# Reading a minibinder interface on the Tdi1 C-terminal domain

The surface this binder covers is a patchwork of helix, strand and loop, where aromatic and aliphatic side chains lie among polar and charged ones. It belongs to a gammaproteobacterial protein containing the C-terminal domain of the T6SS immunity protein Tdi1.

Target sequence: MKILYSGGLQVRSHDAQERLLNVNTFLEGEFALHNLYREVKASDFPIAQDCFGDQFLIRDNLVVKLNAETGEIDEFGCTWEQFLAWVEEDPIERLNIPSDLELKVGQLLFVYPPFCTVESNNASIKAIDGIELISFHADFARQINGER

The binder is a three-helix miniprotein of 64 residues.

Starting sequence: MTEEERQHVLRKYVRMFSAFDNAELDVSTRVYGGPYDAAGGLPKSKAEFLLVVLEAIAQVLASR

Predicted complex (target, then binder):
């Protein structure tokens, strides 16, 4: 596993002890992303997340981004290596990293009210357990998209 | 949702909000239960979800 930019980009591995950084946490079981979001395919590979809990998936060898709050998929059209190079050119802007980001291993940033609302300019931010954050966002996304 | 599903979700949110201090819980109460659009602009049709969120915050505050 790799934690880049003080937690602004967190790359998973198969053997990480921290559940948030282990690929298998999101491939199968309670937190499998394809069960949490109808937009995610079982064949998608959950390679990484940003500090807000948006997910980066490999789909047909190309990077896609899952908006955690809404479930929307953004297709980058590039390989993982090309994505990493692109981020490295300006990681603060490209990952929307807040100033003075300090995350402990296993944490993500909870933003309330959500980014997808008009009130997000006055949002509060708190570092919380990343698994709890991902579960809350999936619940929220289902509510705004209706039950499936 | 069924009562069993509601209790499961409620327990998840109580655990999550237990990490918040009282000031953060006060902000969260206003966000998810506010009488104004500053509550994130969420549609009122999502009331069941919002009620579970608010109940979780209230349980955490009551336990302190």
């Amino acid at each position: 596993m790799k934690i880049l930019y003080s937690g602004g980009l967190q790359v998973r591995s198969h053997d990480a002890q921290e559940r948030l950084l282990n690929v298998n946490t999101f491939l199968e079981g309670e937190f499998a992303l394809h069960n949490l979001y109808r937009e995610v395919k079982a064949s998608d590979f959950p390679i990484a997340q940003d500090c807000f809990g948006d997910q980066f998936l490999i789909r047909d060898n190309l990077v896609v981004k899952l908006n955690a709050e809404t479930g929307e998929i953004d297709e980058f059209g590039c390989t993982w290596e090309q994505f990493l190079a692109w981020v490295e050119e300006d990681p603060i802007e490209r990952l929307n990293i807040p100033s003075d980001l300090e995350l402990k291993v296993g944490q993500l940033l909870f933003v309330y009210p959500p980014f997808c609302t008009v009130e997000s300019n006055n949002a509060s931010i708190k570092a919380i357990d990343g698994i709890e954050l991902i579960s809350f966002h999936a619940d929220f996304a289902r509510q705004i998209n209706g039950e499936r | 949702m069924t009562e069993e599903e509601r209790q499961h979700v409620l327990r998840k949110y109580v655990r999550m909000f237990s990490a918040f201090d009282n000031a953060e819980l006060d902000v969260s109460t206003r966000v998810y239960g506010g009488p104004y659009d500053a509550a994130g602009g969420l549609p009122k049709s999502k009331a069941e979800f919002l009620l579970v969120v608010l109940e979780a915050i209230a349980q955490v505050l009551a336990s302190r």

All structures and binding outcomes described here are computed predictions, and none is an experimental measurement. Each mutant carries one substitution and is compared with the parent sequence, meaning the best design up to that point.

## Lysine 12 to glutamate

What happens when a positive charge on the binder's first helix turns negative?

Prediction: The mutant underperforms the parent sequence in silico by a wide margin. Binder Lys12 forms a hydrogen bond with target Ser135 and a salt bridge with target Asp139, whereas the glutamate version cannot be placed reliably on the target. The likely reason is that attraction to Asp139 becomes repulsion. Lysine stays.

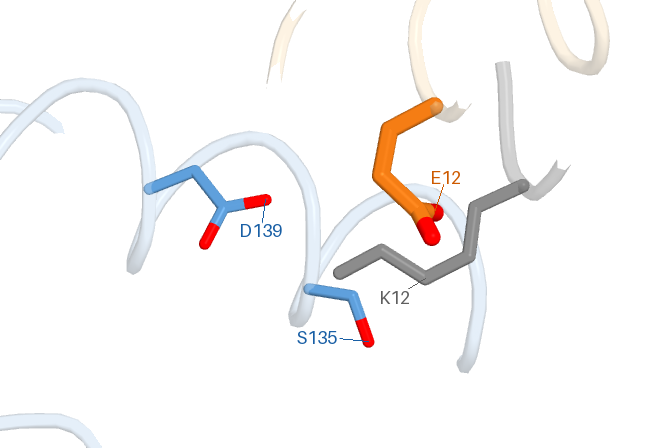
Lysine 12 (gray) to glutamate (orange), with target Ser135 and Asp139 in blue. Here and below, any dashes link polar atoms that lie close in one sampled model; the text counts only contacts that most of the models share.

## Lysine 46 to threonine

Can a short, branched threonine stand in for this lysine on the binder's third helix?

Prediction: Threonine underperforms in silico and is set aside. Binder Lys46 lies against target Gln143 and Ile144, while threonine only grazes Ile144. Binder Ser45 gains a hydrogen bond to the backbone of Gln143, apparently too little to replace the packing that lysine's long hydrocarbon stem can supply.

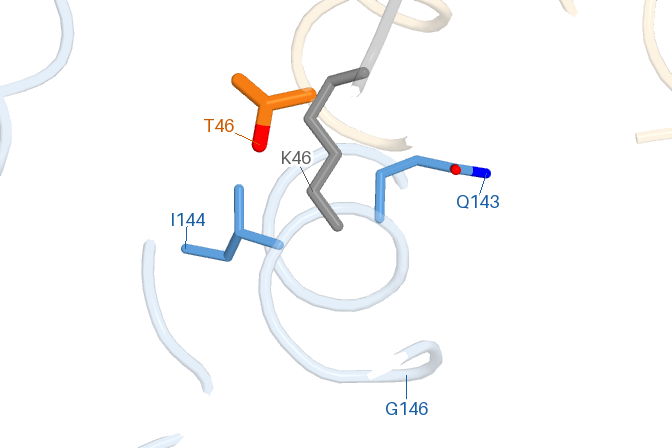
Lysine 46 to threonine, with target Gln143, Ile144 and Gly146.

## Lysine 46 to tyrosine

How does an aromatic ring tipped with a hydroxyl fare at the same position?

Prediction: In silico, this mutant underperforms severely. The parent sequence rests Lys46 on target Gln143 and Ile144, but no dependable bound arrangement emerges with tyrosine, so there are no new contacts to explain the drop. The substitution is not kept.

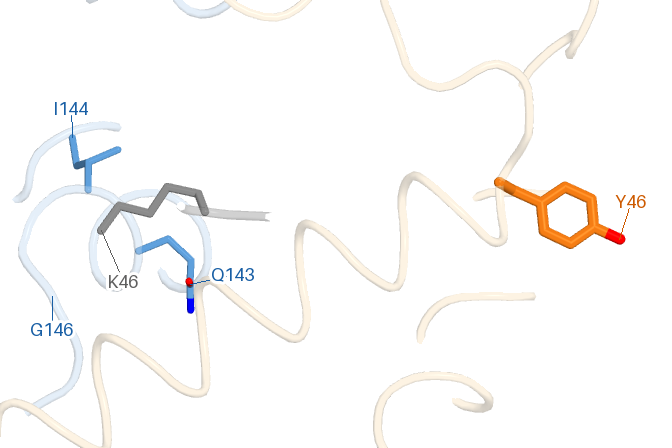
Lysine 46 to tyrosine, overlaid on the parent's pose beside target Gln143, Ile144 and Gly146.

## Serine 28 to leucine

What follows when a small polar residue on the binder's second helix becomes larger and hydrophobic?

Prediction: Leucine greatly outperforms serine in silico. Binder Ser28 hardly reaches target Tyr112, while leucine settles against it. Nearby, binder Met16 gains packing with target Phe110 and binder Phe20 gives up its packing with Tyr112. Leucine probably covers aromatic surface that serine leaves poorly filled. This mutant becomes the parent sequence.

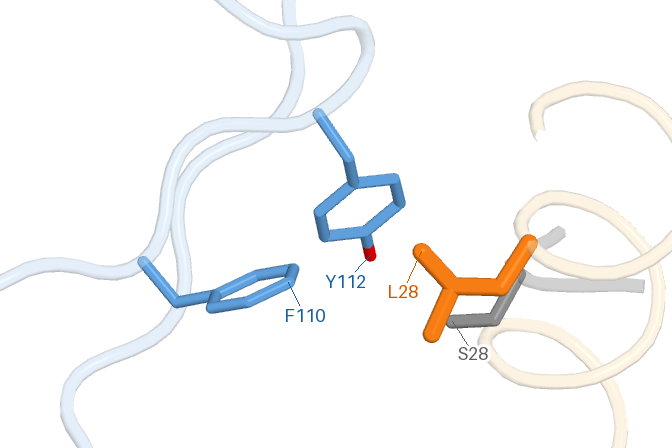
Serine 28 to leucine, with target Phe110 and Tyr112.

## Lysine 46 to phenylalanine

Back on the binder's third helix, what does a ring without a hydroxyl do?

Prediction: This mutant outperforms the parent sequence in silico, and Phe46 is carried forward with Leu28. In this parent, binder Lys46 packs only against target Gln143; phenylalanine reaches target Phe140 and Ile144 as well. A nonpolar ring seems to suit this patch. Since tyrosine fared so poorly, its hydroxyl may be hard to accommodate, although that mutant came from an earlier parent.

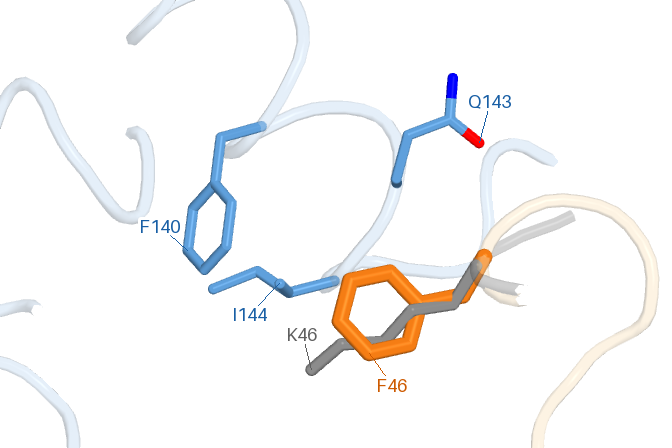
Lysine 46 to phenylalanine, with target Phe140, Gln143 and Ile144.

## Leucine 28 to threonine

Threonine is branched like leucine, but shorter and partly polar. How do the two compare?

Prediction: Threonine underperforms by a large margin in silico. Binder Leu28 now sits against target Phe110 and Tyr112, whereas threonine just brushes Tyr112. Binder Met16 also loses its packing with Phe110. Like serine, threonine appears too small and polar for this space, and leucine remains.

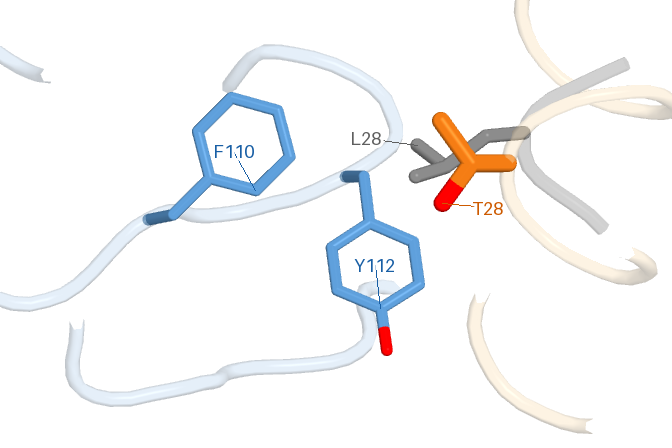
Leucine 28 to threonine, with target Phe110 and Tyr112.

## Leucine 28 to glutamate

Suppose the side chain here has more reach than threonine but carries a charge. What then?

Prediction: The mutant heavily underperforms its parent in silico and is dropped. Where binder Leu28 nestles against target Phe110 and Tyr112, glutamate leaves the binder's placement uncertain. A plausible reading is that length alone is insufficient, because burying a carboxylate against aromatic rings strips away its water with little in return.

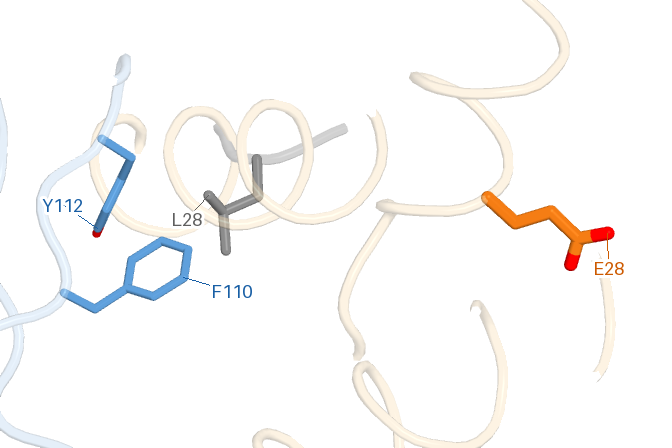
Leucine 28 to glutamate, overlaid on the parent's pose beside target Phe110 and Tyr112.

## Valine 9 to leucine

Does a slightly longer hydrophobic side chain on the binder's first helix matter?

Prediction: The two designs perform about equally in silico. Binder Val9 has no consistent contact with the target, and leucine only skims target Asp139. Binder Pro43 gains packing with target Ile144 and Gly146, while binder Leu28 loses it with target Phe110. These shifts may offset each other. Valine is retained.

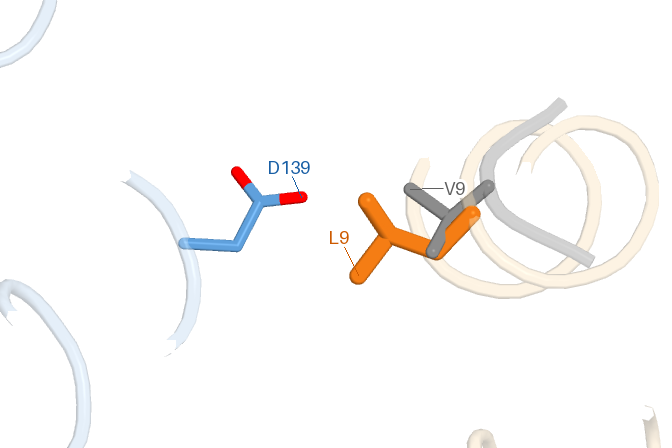
Valine 9 to leucine, with target Asp139.

## Tyrosine 32 to isoleucine

Can an aliphatic side chain take the place of this ring on the binder's second helix?

Prediction: Isoleucine underperforms in silico, so tyrosine stays. Binder Tyr32 leans on target Phe136, but isoleucine holds no lasting contact with the target. Packing also disappears between binder Met16 and target Phe110, and between binder Val53 and Phe136. The ring seems both to reach the target and to support the residues around it.

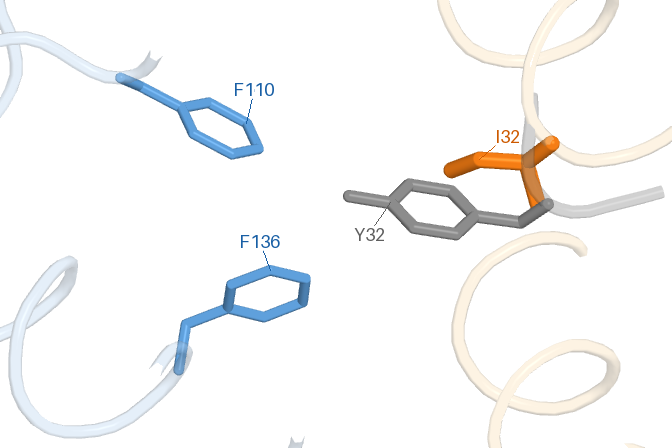
Tyrosine 32 to isoleucine, with target Phe110 and Phe136.

## Phenylalanine 20 to leucine

What about exchanging a ring for leucine in the loop after the binder's first helix?

Prediction: The mutant underperforms the parent sequence in silico. Binder Phe20 fits against target Phe110, Lys126 and Ile128; leucine keeps Lys126 but trades the others for target Tyr112. Binder Ala19 loses its backbone hydrogen bond to Lys126. New packing of binder Phe17 with Phe110 and binder Val31 with Tyr112 apparently fails to compensate, and phenylalanine is kept.

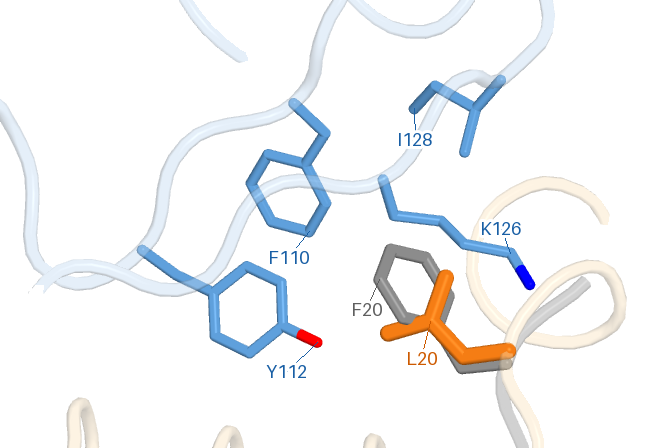
Phenylalanine 20 to leucine, with target Phe110, Tyr112, Lys126 and Ile128.

## Arginine 15 to glutamate

How does a charge reversal play out one helical turn from binder Lys12?

Prediction: The mutant roughly matches its parent in silico. Binder Arg15 lies against target Glu132, and the substitution puts a like charge close to that residue. The contacts do not explain why this is tolerated, though surrounding water may soften the repulsion. The parent sequence is unchanged.

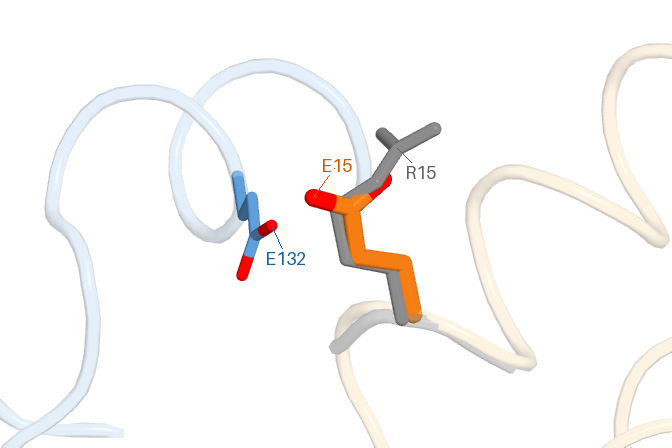
Arginine 15 to glutamate, with target Glu132.

## Aspartate 21 to glutamate

What comes of lengthening an acidic side chain in the binder's loop by one carbon?

Prediction: Performance in silico is essentially level. Either side chain makes only glancing contact with target Lys126, so the extra length appears to add no useful interaction. Aspartate remains.

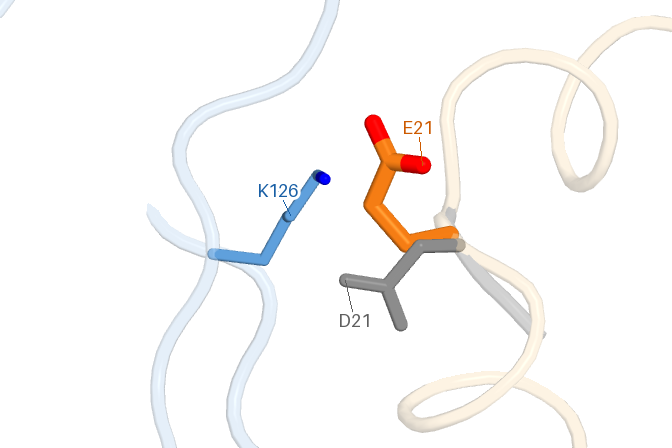
Aspartate 21 to glutamate, with target Lys126.

## Arginine 15 to histidine

How does a compact, mostly neutral histidine compare with the binder's long, charged arginine?

Prediction: Neither clearly outperforms the other in silico, and arginine stays. Packing against target Glu132 gives way to a hydrogen bond with it. Binder Leu42 and Pro43 also come to rest on target Ile144, with Pro43 meeting target Gly146 too. Together with the glutamate result, this suggests a permissive position, and shows that added contacts need not improve a prediction.

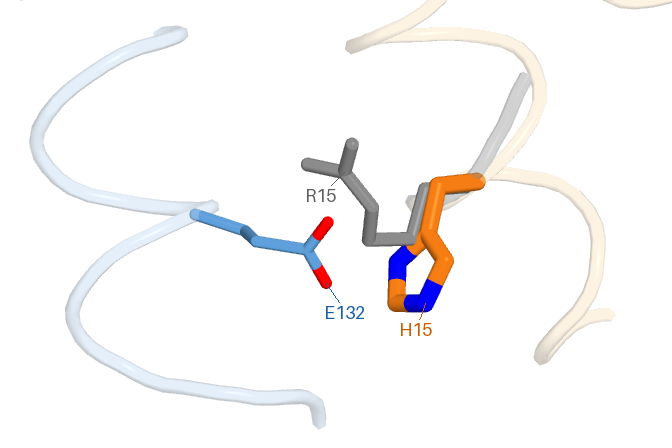
Arginine 15 to histidine, with target Glu132.

## Valine 53 to phenylalanine

What happens when a small hydrophobic residue on the binder's third helix becomes a bulky one?

Prediction: Phenylalanine underperforms valine in silico and is not adopted. Both pack against target Phe136, but in the mutant, binder Tyr32 leaves Phe136 for target Pro114. The new ring may crowd out a useful neighbor while reaching no new partner itself.

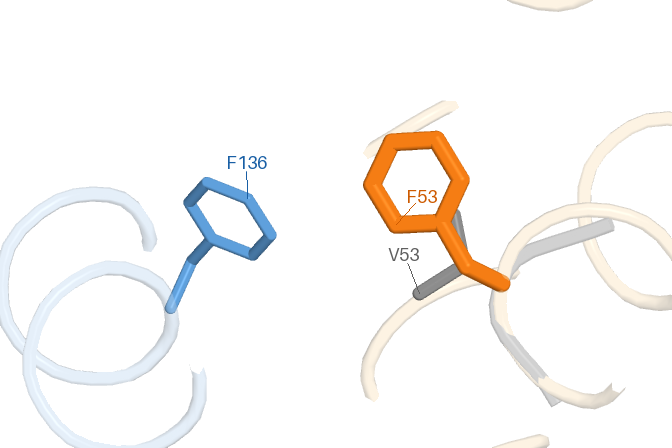
Valine 53 to phenylalanine, with target Phe136.

## Proline 35 to leucine

What is the effect of replacing this proline in the binder's second helix with leucine?

Prediction: The mutant outperforms its parent in silico and takes over as the parent sequence. Binder Pro35 makes no sustained target contact, whereas leucine lies against target Pro114 and Thr117. Binder Tyr32 adds packing with target Phe110, and binder Pro43 with target Ile144 and Gly146. Leucine probably widens the covered surface, and removing proline may also ease the helical backbone.

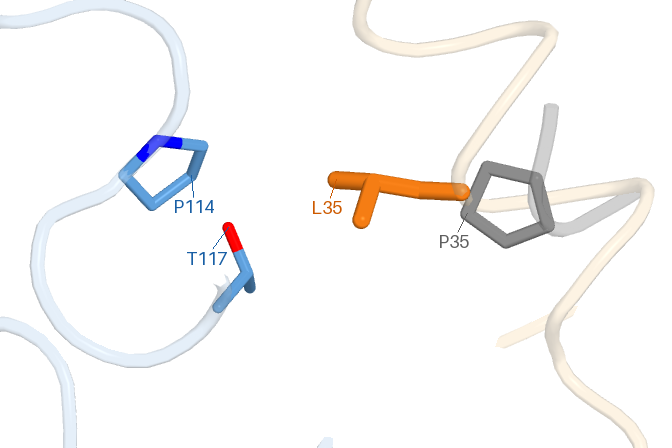
Proline 35 to leucine, with target Pro114 and Thr117.

## Histidine 8 to serine

Does a smaller polar residue early in the binder's first helix change anything?

Prediction: Serine is on a par with histidine in silico. Neither keeps up a contact with the target, which likely accounts for the indifference. Histidine is retained.

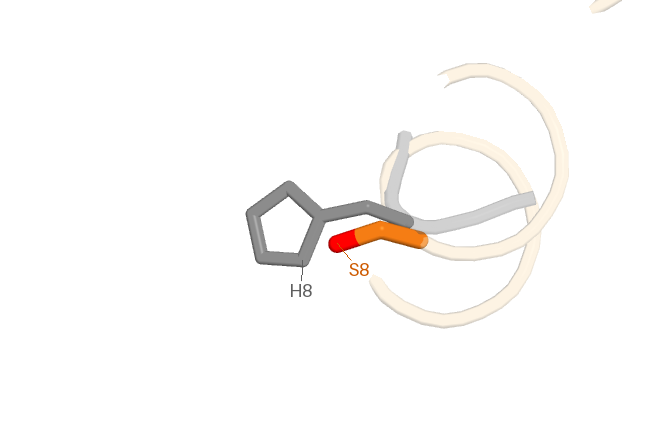
Histidine 8 to serine, with no target residue near enough to draw.

## What this target wants from a binder

The best design in the series combines serine 28 to leucine, proline 35 to leucine and lysine 46 to phenylalanine. It far outperforms the starting sequence in silico, and its interface is predicted with confidence.

Final sequence: MTEEERQHVLRKYVRMFSAFDNAELDVLTRVYGGLYDAAGGLPKSFAEFLLVVLEAIAQVLASR

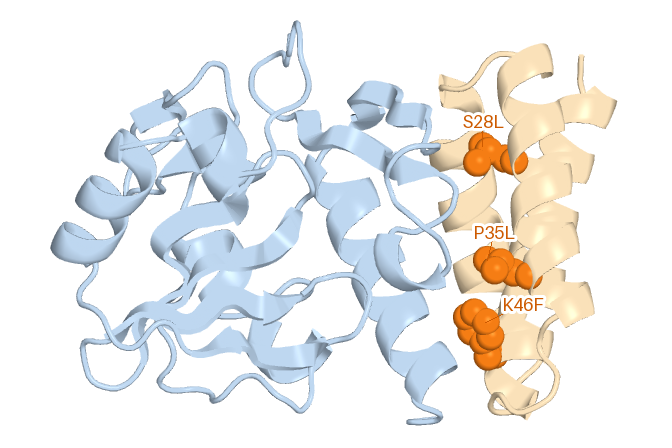
The final complex, with the target in pale blue, the binder in pale orange and the side chains that differ from the start as orange spheres.

The predictions favor well-fitted hydrophobic coverage of target Phe110, Tyr112, Ile128 and Phe136. On the binder, that means leucine at position 28, aromatic rings at 20 and 32, and a compact valine at 53. Binder Leu35 extends the coverage to target Pro114 and Thr117, and binder Phe46 to target Phe140 and Ile144. Binder Tyr13, Met16 and Phe49 also surround target Phe136 in the model, although no mutant tests them.

Among polar contacts, the predictions favor keeping binder Lys12 beside target Ser135 and Asp139, while binder position 15 accepts arginine, glutamate or histidine. The modelled salt bridges from binder Glu24 to target Lys126 and from binder Glu5 to target Arg148 remain untested. The substitutions tried at binder positions 8, 9 and 21 make little difference.

In the binder, the predictions disfavor a negative charge at 12, small polar or acidic residues at 28, aliphatic replacements for the rings at 20 and 32, threonine or tyrosine at 46, and a bulky ring at 53.